A phenylalanine sits on a loop of the target, a thioredoxin domain-containing protein from Bacilli, and its aromatic ring stands out among neighbours that include an asparagine and a threonine. The binder is a nanobody. Wherever we speak of an effect on binding, or of a structure, we mean something computed rather than measured.

The target sequence: MEPFKELPNMNEIEAFVLNHKLAFLFISKPNCSVCHSLLPQIKTVMKQYPQIKTGQVNTDHVPEIAGRYNIFTVPVLILFYQGKEYLREARFVPIAPFNEKIKRIVDGVNN

The starting nanobody: QVQLQESGGGLVQAGGSLRLSCAASGTDFSDADLGWYRQAPGKEREFVAAIDYRGSTNYADSVKGRFTISRDNAKNTVYLQMNSLKPEDTAVYYCAVELYSRLLDTWVSYWGQGTQVTVSS

The predicted pose of the binder on its target:
Amino acid sequence: MEPFKELPNMNEIEAFVLNHKLAFLFISKPNCSVCHSLLPQIKTVMKQYPQIKTGQVNTDHVPEIAGRYNIFTVPVLILFYQGKEYLREARFVPIAPFNEKIKRIVDGVNN
Amino acid sequence: QVQLQESGGGLVQAGGSLRLSCAASGTDFSDADLGWYRQAPGKEREFVAAIDYRGSTNYADSVKGRFTISRDNAKNTVYLQMNSLKPEDTAVYYCAVELYSRLLDTWVSYWGQGTQVTVSS
Repeated sequence: MEPFKELPNMNEIEAFVLNHKLAFLFISKPNCSVCHSLLPQIKTVMKQYPQIKTGQVNTDHVPEIAGRYNIFTVPVLILFYQGKEYLREARFVPIAPFNEKIKRIVDGVNN
Repeated sequence: QVQLQESGGGLVQAGGSLRLSCAASGTDFSDADLGWYRQAPGKEREFVAAIDYRGSTNYADSVKGRFTISRDNAKNTVYLQMNSLKPEDTAVYYCAVELYSRLLDTWVSYWGQGTQVTVSS
């Protein structure tokens, strides 16, 4: 699966979350300047963690996601472990603290 | 401890109006994103409306033009004005708040207990 592949509907999103031990979603929409500037930086961080499968969701294409995963605004970043939310980031995401949170979760899972 | 209390629900005839309120304690709303969700019997909870910390709003297509979300940060309160109500709007309406938790180092959603809205034909 290509990193940050767009997931086009709720069925694929739910399958993605359930079928990977560590699954990461970047949730955005096209008219979101914060999302555009953030995504490249998140991609760089997530390259360090190939065990985390990554996907992205366009809320204009999948409006149902707001009810399913409690999305109030974009961007929202969610890390799932075995189908359960372990980390959620919203709005402006400072990269160094984000990386530290991801590293803690990955280190804990490997033990 | 964040607590949310909805009010303003009830029984109303089709075409009528209701105004829901949700008051928060234990937090300051000024940095929060706020929303309303609803759940009808036998259905999944669905998004209704959201208003972010800057006042930008978003609505489900099914309520656009009929419902208006607003916030009063001084009163720690979010409102949902519901006009031109239809039987399909019958549901339990939940107020929701998303805040950063310093304890958990993550964004967390807080939910009210819900208020019943029933629209009779």

Numbering runs sequentially along each chain rather than by an antibody scheme, and that phenylalanine is target F72. Residues belong to the binder unless marked as the target's. Each mutant is made from, and compared with, the best design so far, which we call the baseline.

We begin with E98Q in CDR3. The starting design cannot be placed reliably on the target, so E98 has no contacts to read. With E98Q in place, predicted binding is far stronger than for the baseline. Q98 lies against target F72 and hydrogen-bonds to target R88. A neutral amide is probably easier to shield from water beside an aromatic ring than a charged carboxylate is. This mutant becomes the baseline.

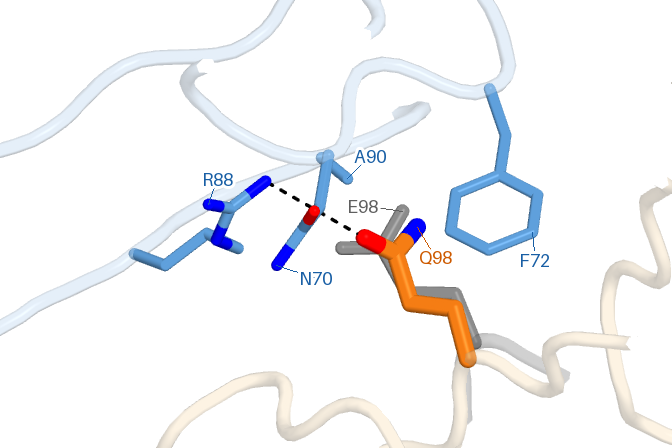
E98Q, with the old side chain in gray, the new one in orange, and target N70, F72, R88 and A90 in blue. In every panel, a dashed line is a polar contact in that particular model; only those that persist from model to model count as bonds in the text.

Next door, L99Q changes a leucine that has no lasting contact with the target. In the model, the mutant appears to match the baseline. Q99 finds no steady partner either. Hydrogen bonds appear elsewhere, from Y37 to the backbone of target A66 and from Q98 to that of target N70, without evident benefit. We keep L99.

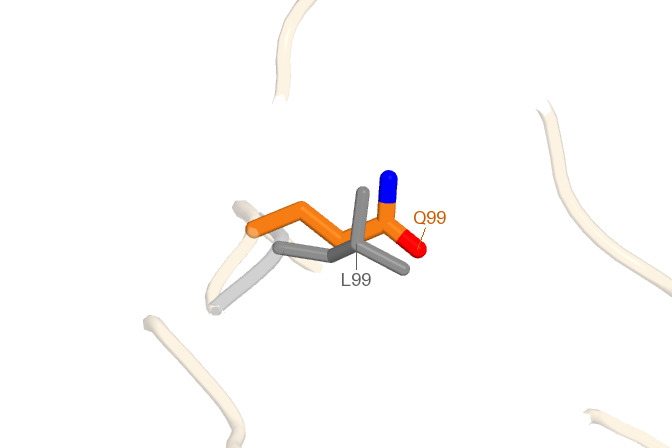
L99Q, with no target residue near enough to draw.

G35L, in CDR1, replaces a glycine that just grazes target F72. Under this mutation, the interface is expected to become much weaker. The mutant has no reliable binding position. Glycine has no side chain, so a leucine here likely intrudes on space that the target's ring needs. G35 stays.

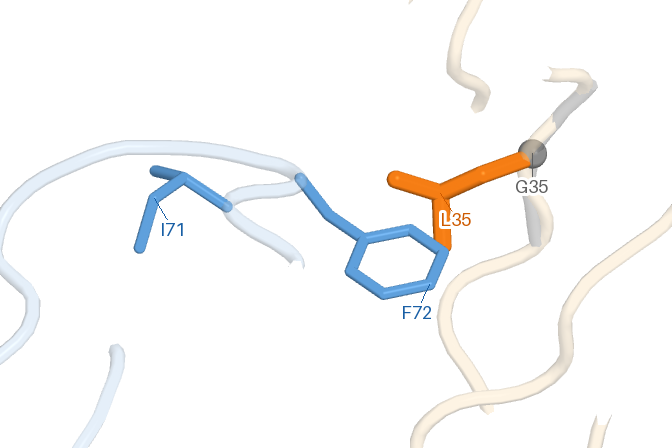
G35L, laid onto the baseline's pose, with target I71 and F72.

V97I adds a methyl group to a CDR3 residue that also only brushes target F72. The thing to know about V97I is that it leaves the predicted interaction essentially alone. I97 makes the same faint contact, suggesting that the extra carbon adds little to the interface, and we keep valine.

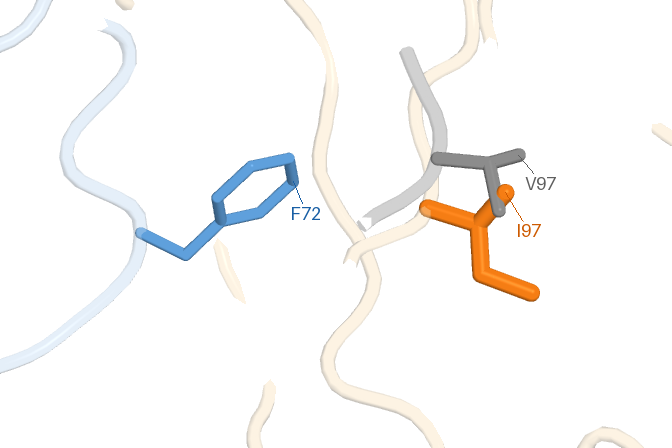
V97I beside target F72.

S109M lengthens a CDR3 side chain that lightly touches target N70 and F72. With S109M in place, computed binding is weaker than for the baseline. Yet M109 packs against both residues, and Y37 gains a hydrogen bond to the backbone of target A66. The contacts do not explain the loss, though confining a long, flexible side chain may carry a cost. The mutation is dropped.

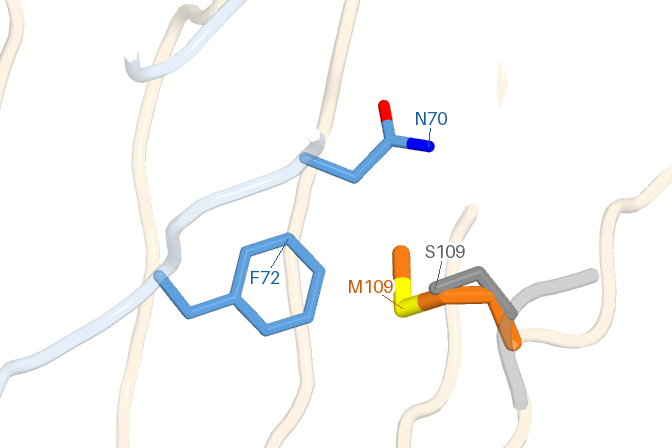
S109M with target N70 and F72.

S101N alters a CDR3 serine with no steady partner on the target. With asparagine there, the binder is predicted to perform about as well as the baseline. N101 is equally unengaged, which probably explains the indifference, and the baseline is unchanged.

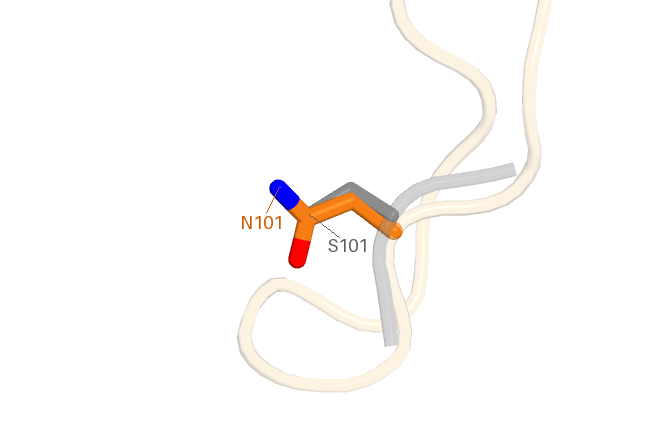
S101N, with no target residue within drawing distance.

In CDR1, D31E extends a residue whose backbone hydrogen-bonds to target R91. Under D31E, the modelled interface becomes neither stronger nor weaker. E31 keeps that bond, as is reasonable for a contact that does not use the side chain. The Y37 and Q98 bonds seen with L99Q turn up again, and again bring no clear gain. D31 is retained.

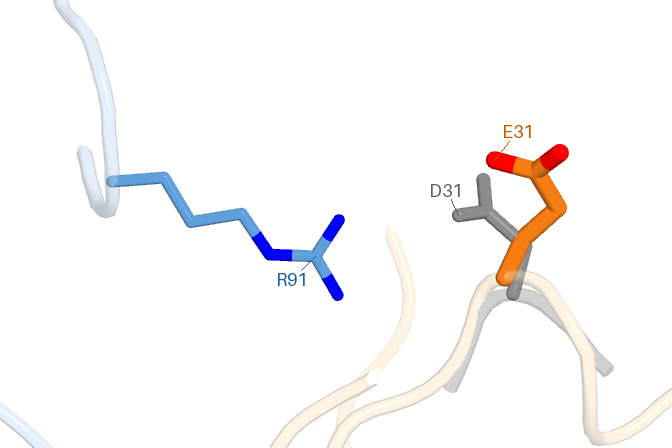
D31E next to target R91.

A50E puts an acid in CDR2, where alanine rests against target F72. This mutation is predicted to weaken the interaction greatly. No dependable complex emerges. Glutamate is both larger and charged, and either property could be unwelcome against a nonpolar ring. We keep A50.

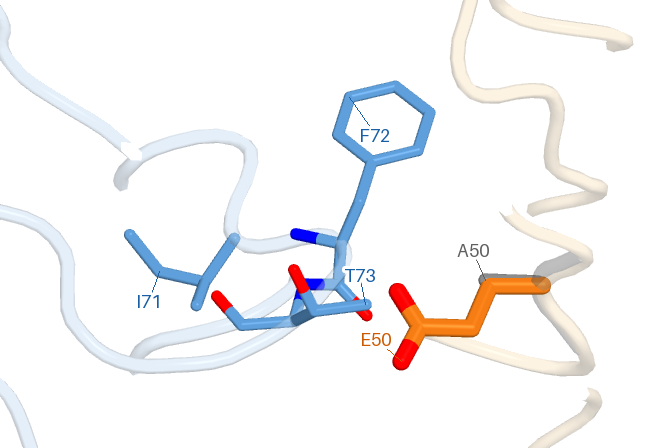
A50E, superimposed on the baseline's pose, with target I71, F72 and T73.

A96W changes another alanine packed against target F72, this time in CDR3. With A96W in place, predicted binding is far weaker than for the baseline, and the binder can no longer be placed with confidence. Aromatic rings often pair well, but they need room, and a space that suits a methyl group probably cannot hold an indole. A96 stays.

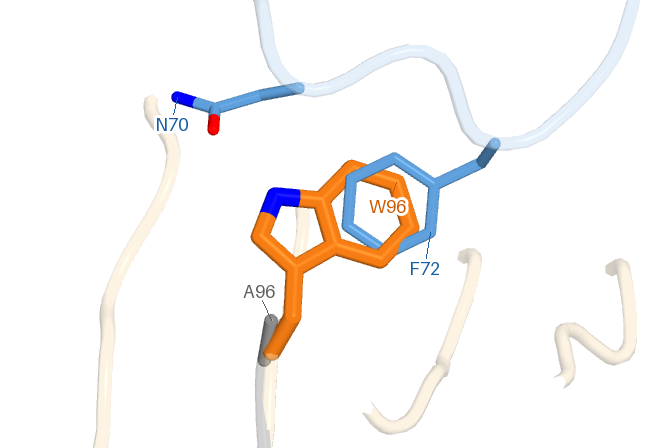
A96W, laid onto the baseline's pose, with target N70 and F72.

Y100F removes the hydroxyl from a CDR3 tyrosine that hydrogen-bonds to target K101. The modelled binder appears to match the baseline. F100 has no stable contact, and other residues shift. Y37 gives up packing on target G67 and its bond to the backbone of target I71, and bonds instead to target N70 and the backbone of target A66. W111 leaves target N70, while D33 gains packing against target T73. The gains and losses may simply cancel, and we keep Y100.

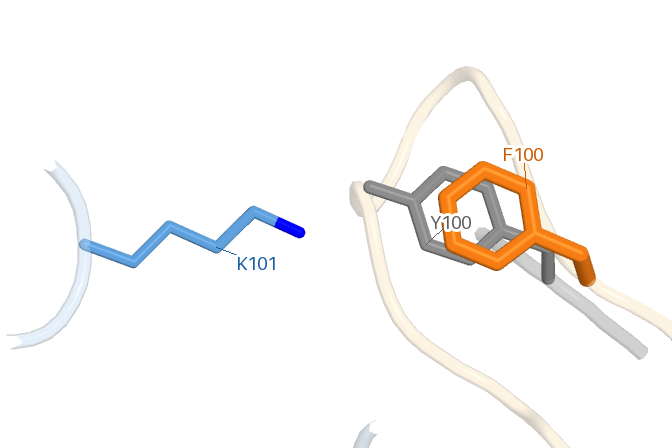
Y100F with target K101.

D33G strips the side chain from a CDR1 aspartate that leans on target F72 and forms a salt bridge with target R91. Under D33G, the interface is expected to become far weaker. The mutant finds no convincing position on the target. The lost charge, the lost packing or a floppier loop could each be responsible. D33 stays.

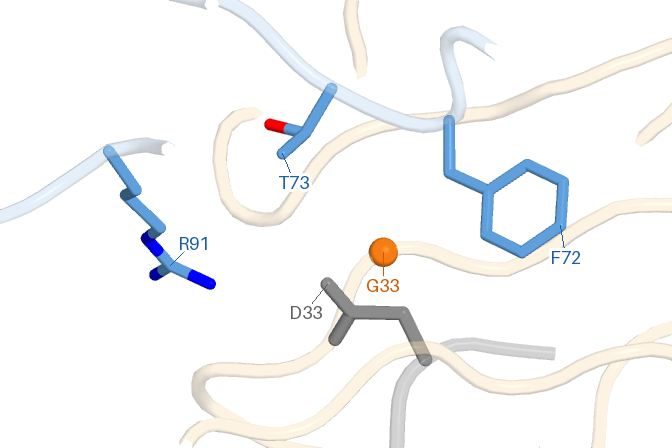
D33G with target F72, T73 and R91.

D105E lengthens a CDR3 acid that only skims target L87, K101 and R104. The thing to know about D105E is that it strengthens the predicted interaction. E105 forms a salt bridge with target R104, and Q98 gains a hydrogen bond to the backbone of target N70. The extra methylene plausibly carries the same charge within reach of the arginine on the target's helix. This mutant becomes the baseline.

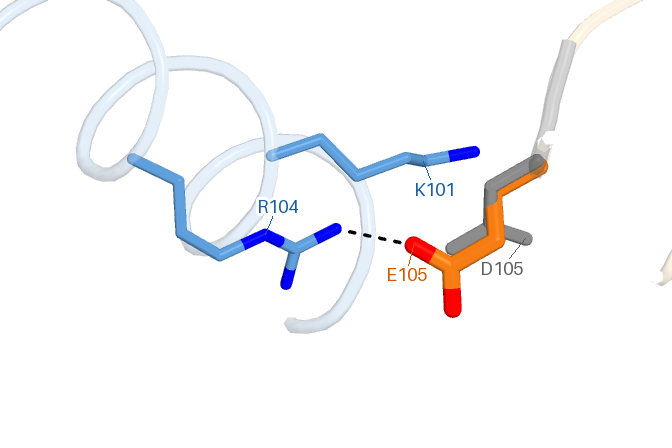
D105E with target K101 and R104.

D33N returns to the aspartate that meets target F72 and pairs with target R91, this time substituting an amide. With D33N in place, computed binding is far weaker than for the baseline, and no trustworthy pose results. Asparagine keeps roughly the shape of aspartate yet fares as badly as glycine, which points to the negative charge as the important feature. We keep D33.

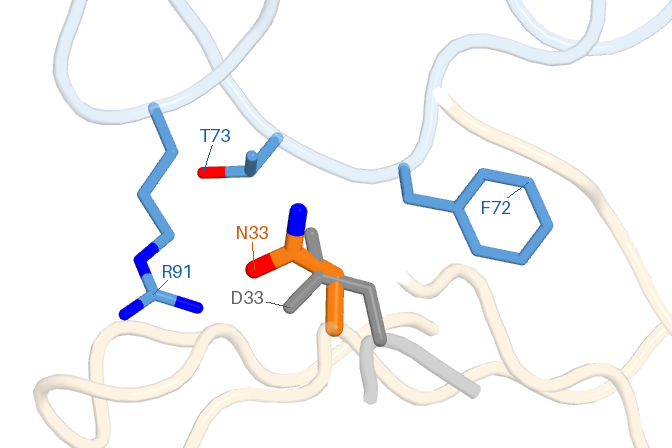
D33N with target F72, T73 and R91.

S109T adds a methyl group to a serine that, in this baseline, just grazes target N70. With S109T in place, the binder is predicted to outbind the baseline. T109 makes the same light contact, so the contacts offer no explanation. Perhaps a short, branched side chain steadies the local backbone in a way that neither serine nor methionine does. S109T is carried forward.

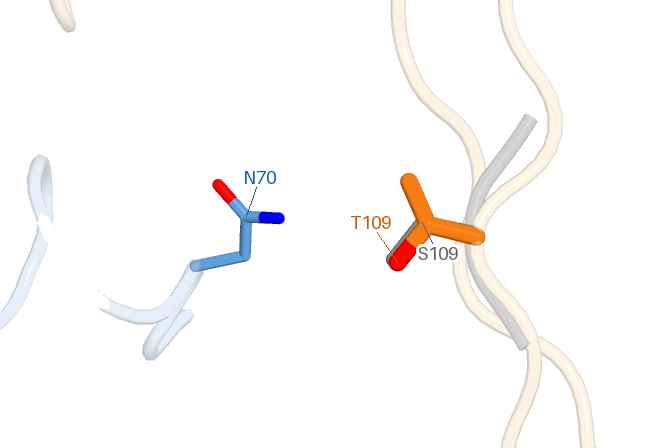
S109T beside target N70.

Q98E restores the starting glutamate where glutamine now packs against target F72 and hydrogen-bonds to the backbone of target N70. Under Q98E, the modelled interface becomes much weaker. E98 still lies against the ring and even forms a salt bridge with target R88, while T109 gains packing on target F72, but the backbone bond is gone. A salt bridge is not automatically a gain: here it likely fails to repay the cost of burying a charge and losing the amide's hydrogen-bond donor. Q98 stays.

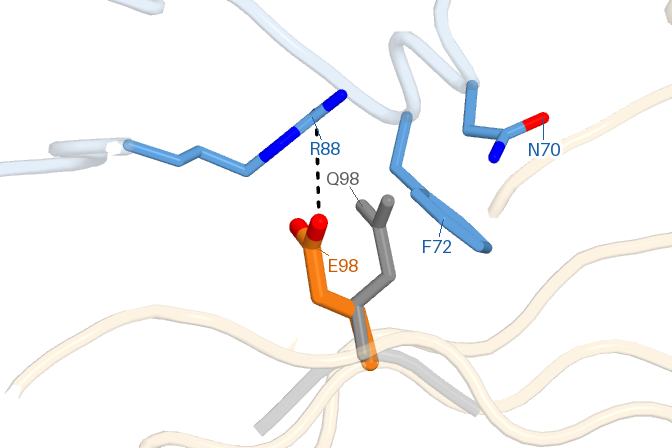
Q98E with target N70, F72 and R88.

D52T and S101D arrive together. In CDR2, D52 both packs against and hydrogen-bonds to target T73, whereas S101 has no lasting contact. The pair is predicted to strengthen the interaction. T52 keeps the packing without the hydrogen bond, and D101 has no steady partner. Removing a charge at the interface might help, as might adding an acid to a loop that faces a basic surface, but we cannot credit either mutation alone. Both enter the baseline.

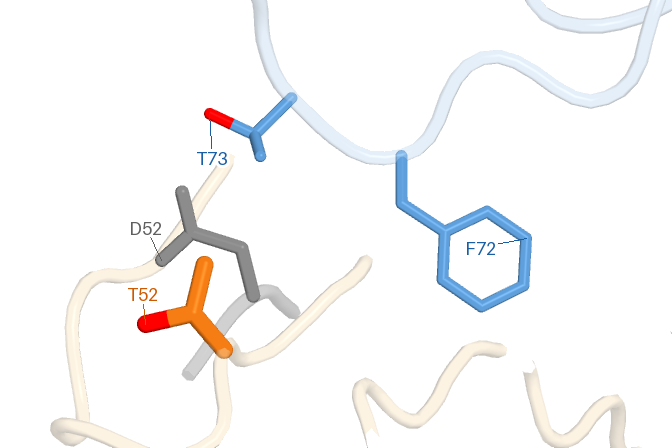
D52T with target F72 and T73.

D33G is now tried on this updated baseline, where the aspartate's contact is its salt bridge with target R91. With D33G in place, predicted binding is again far weaker, and the binder has no reliable placement. The mutations adopted in the meantime apparently cannot make up for that charge pair, so D33 remains.

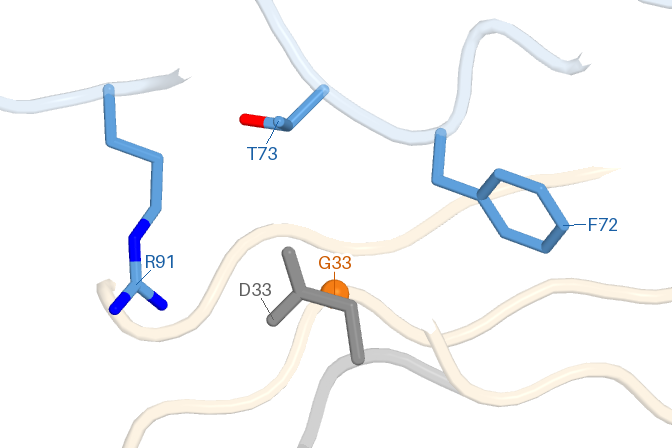
D33G in the updated baseline, with target F72, T73 and R91.

G35L and A96Y together enlarge the glycine that brushes target F72 and an alanine that packs against it. In the model, this mutant appears to underperform the baseline by a wide margin, with no credible pose. Crowding of the ring is the likely cause. G35L was very damaging by itself, so we cannot tell what A96Y contributes, although A96W suggests that bulk is unwelcome there too. Neither is kept.

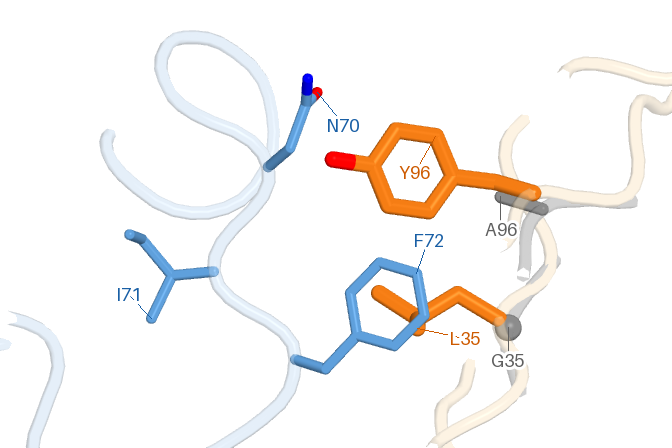
G35L and A96Y, laid onto the baseline's pose, with target N70, I71 and F72.

The best design overall therefore carries D52T, E98Q, S101D, D105E and S109T. It is predicted to bind far better than the start, and its interface is modelled with confidence.

Its sequence: QVQLQESGGGLVQAGGSLRLSCAASGTDFSDADLGWYRQAPGKEREFVAAITYRGSTNYADSVKGRFTISRDNAKNTVYLQMNSLKPEDTAVYYCAVQLYDRLLETWVTYWGQGTQVTVSS

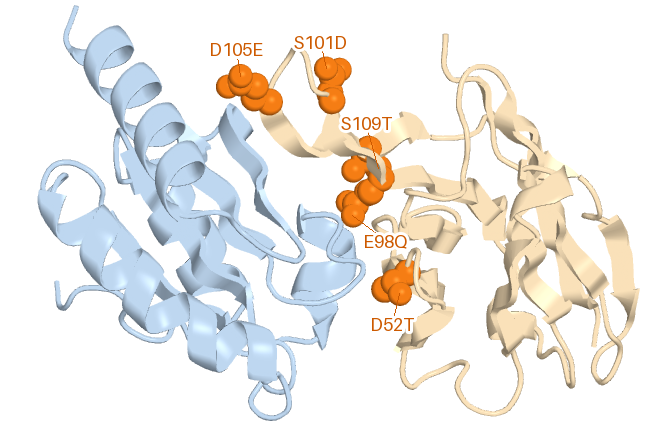
The whole final complex, with the target in pale blue, the binder in pale orange and the side chains that differ from the start as orange spheres.

What the predictions favor, above all, is a snug, uncharged pocket for target F72. That means small residues at G35, A50 and A96, the aromatic Y37 alongside, and a neutral amide at Q98 that can also bond to the backbone of target N70. They also favor acids that reach particular arginines: aspartate at position 33 for target R91, and the longer glutamate at 105 for target R104. Threonine is preferred at 109, and T52 and D101 are supported only as a pair.

Several unmutated residues complete the modelled interface, though their importance is untested. W107 pairs backbone to backbone with target R88 and lies across target R88 to R91. F47, Y53 and W111 rest on target A66, R91 and N70 respectively, while N58 and T106 bond to the backbones of target F72 and R88.

The substitutions tried at 31, 97, 99 and 100 make little predicted difference. The changes the predictions warn against are added bulk at 35 or 96, glutamate at 50 or 98, methionine at 109, and loss of the negative charge at 33.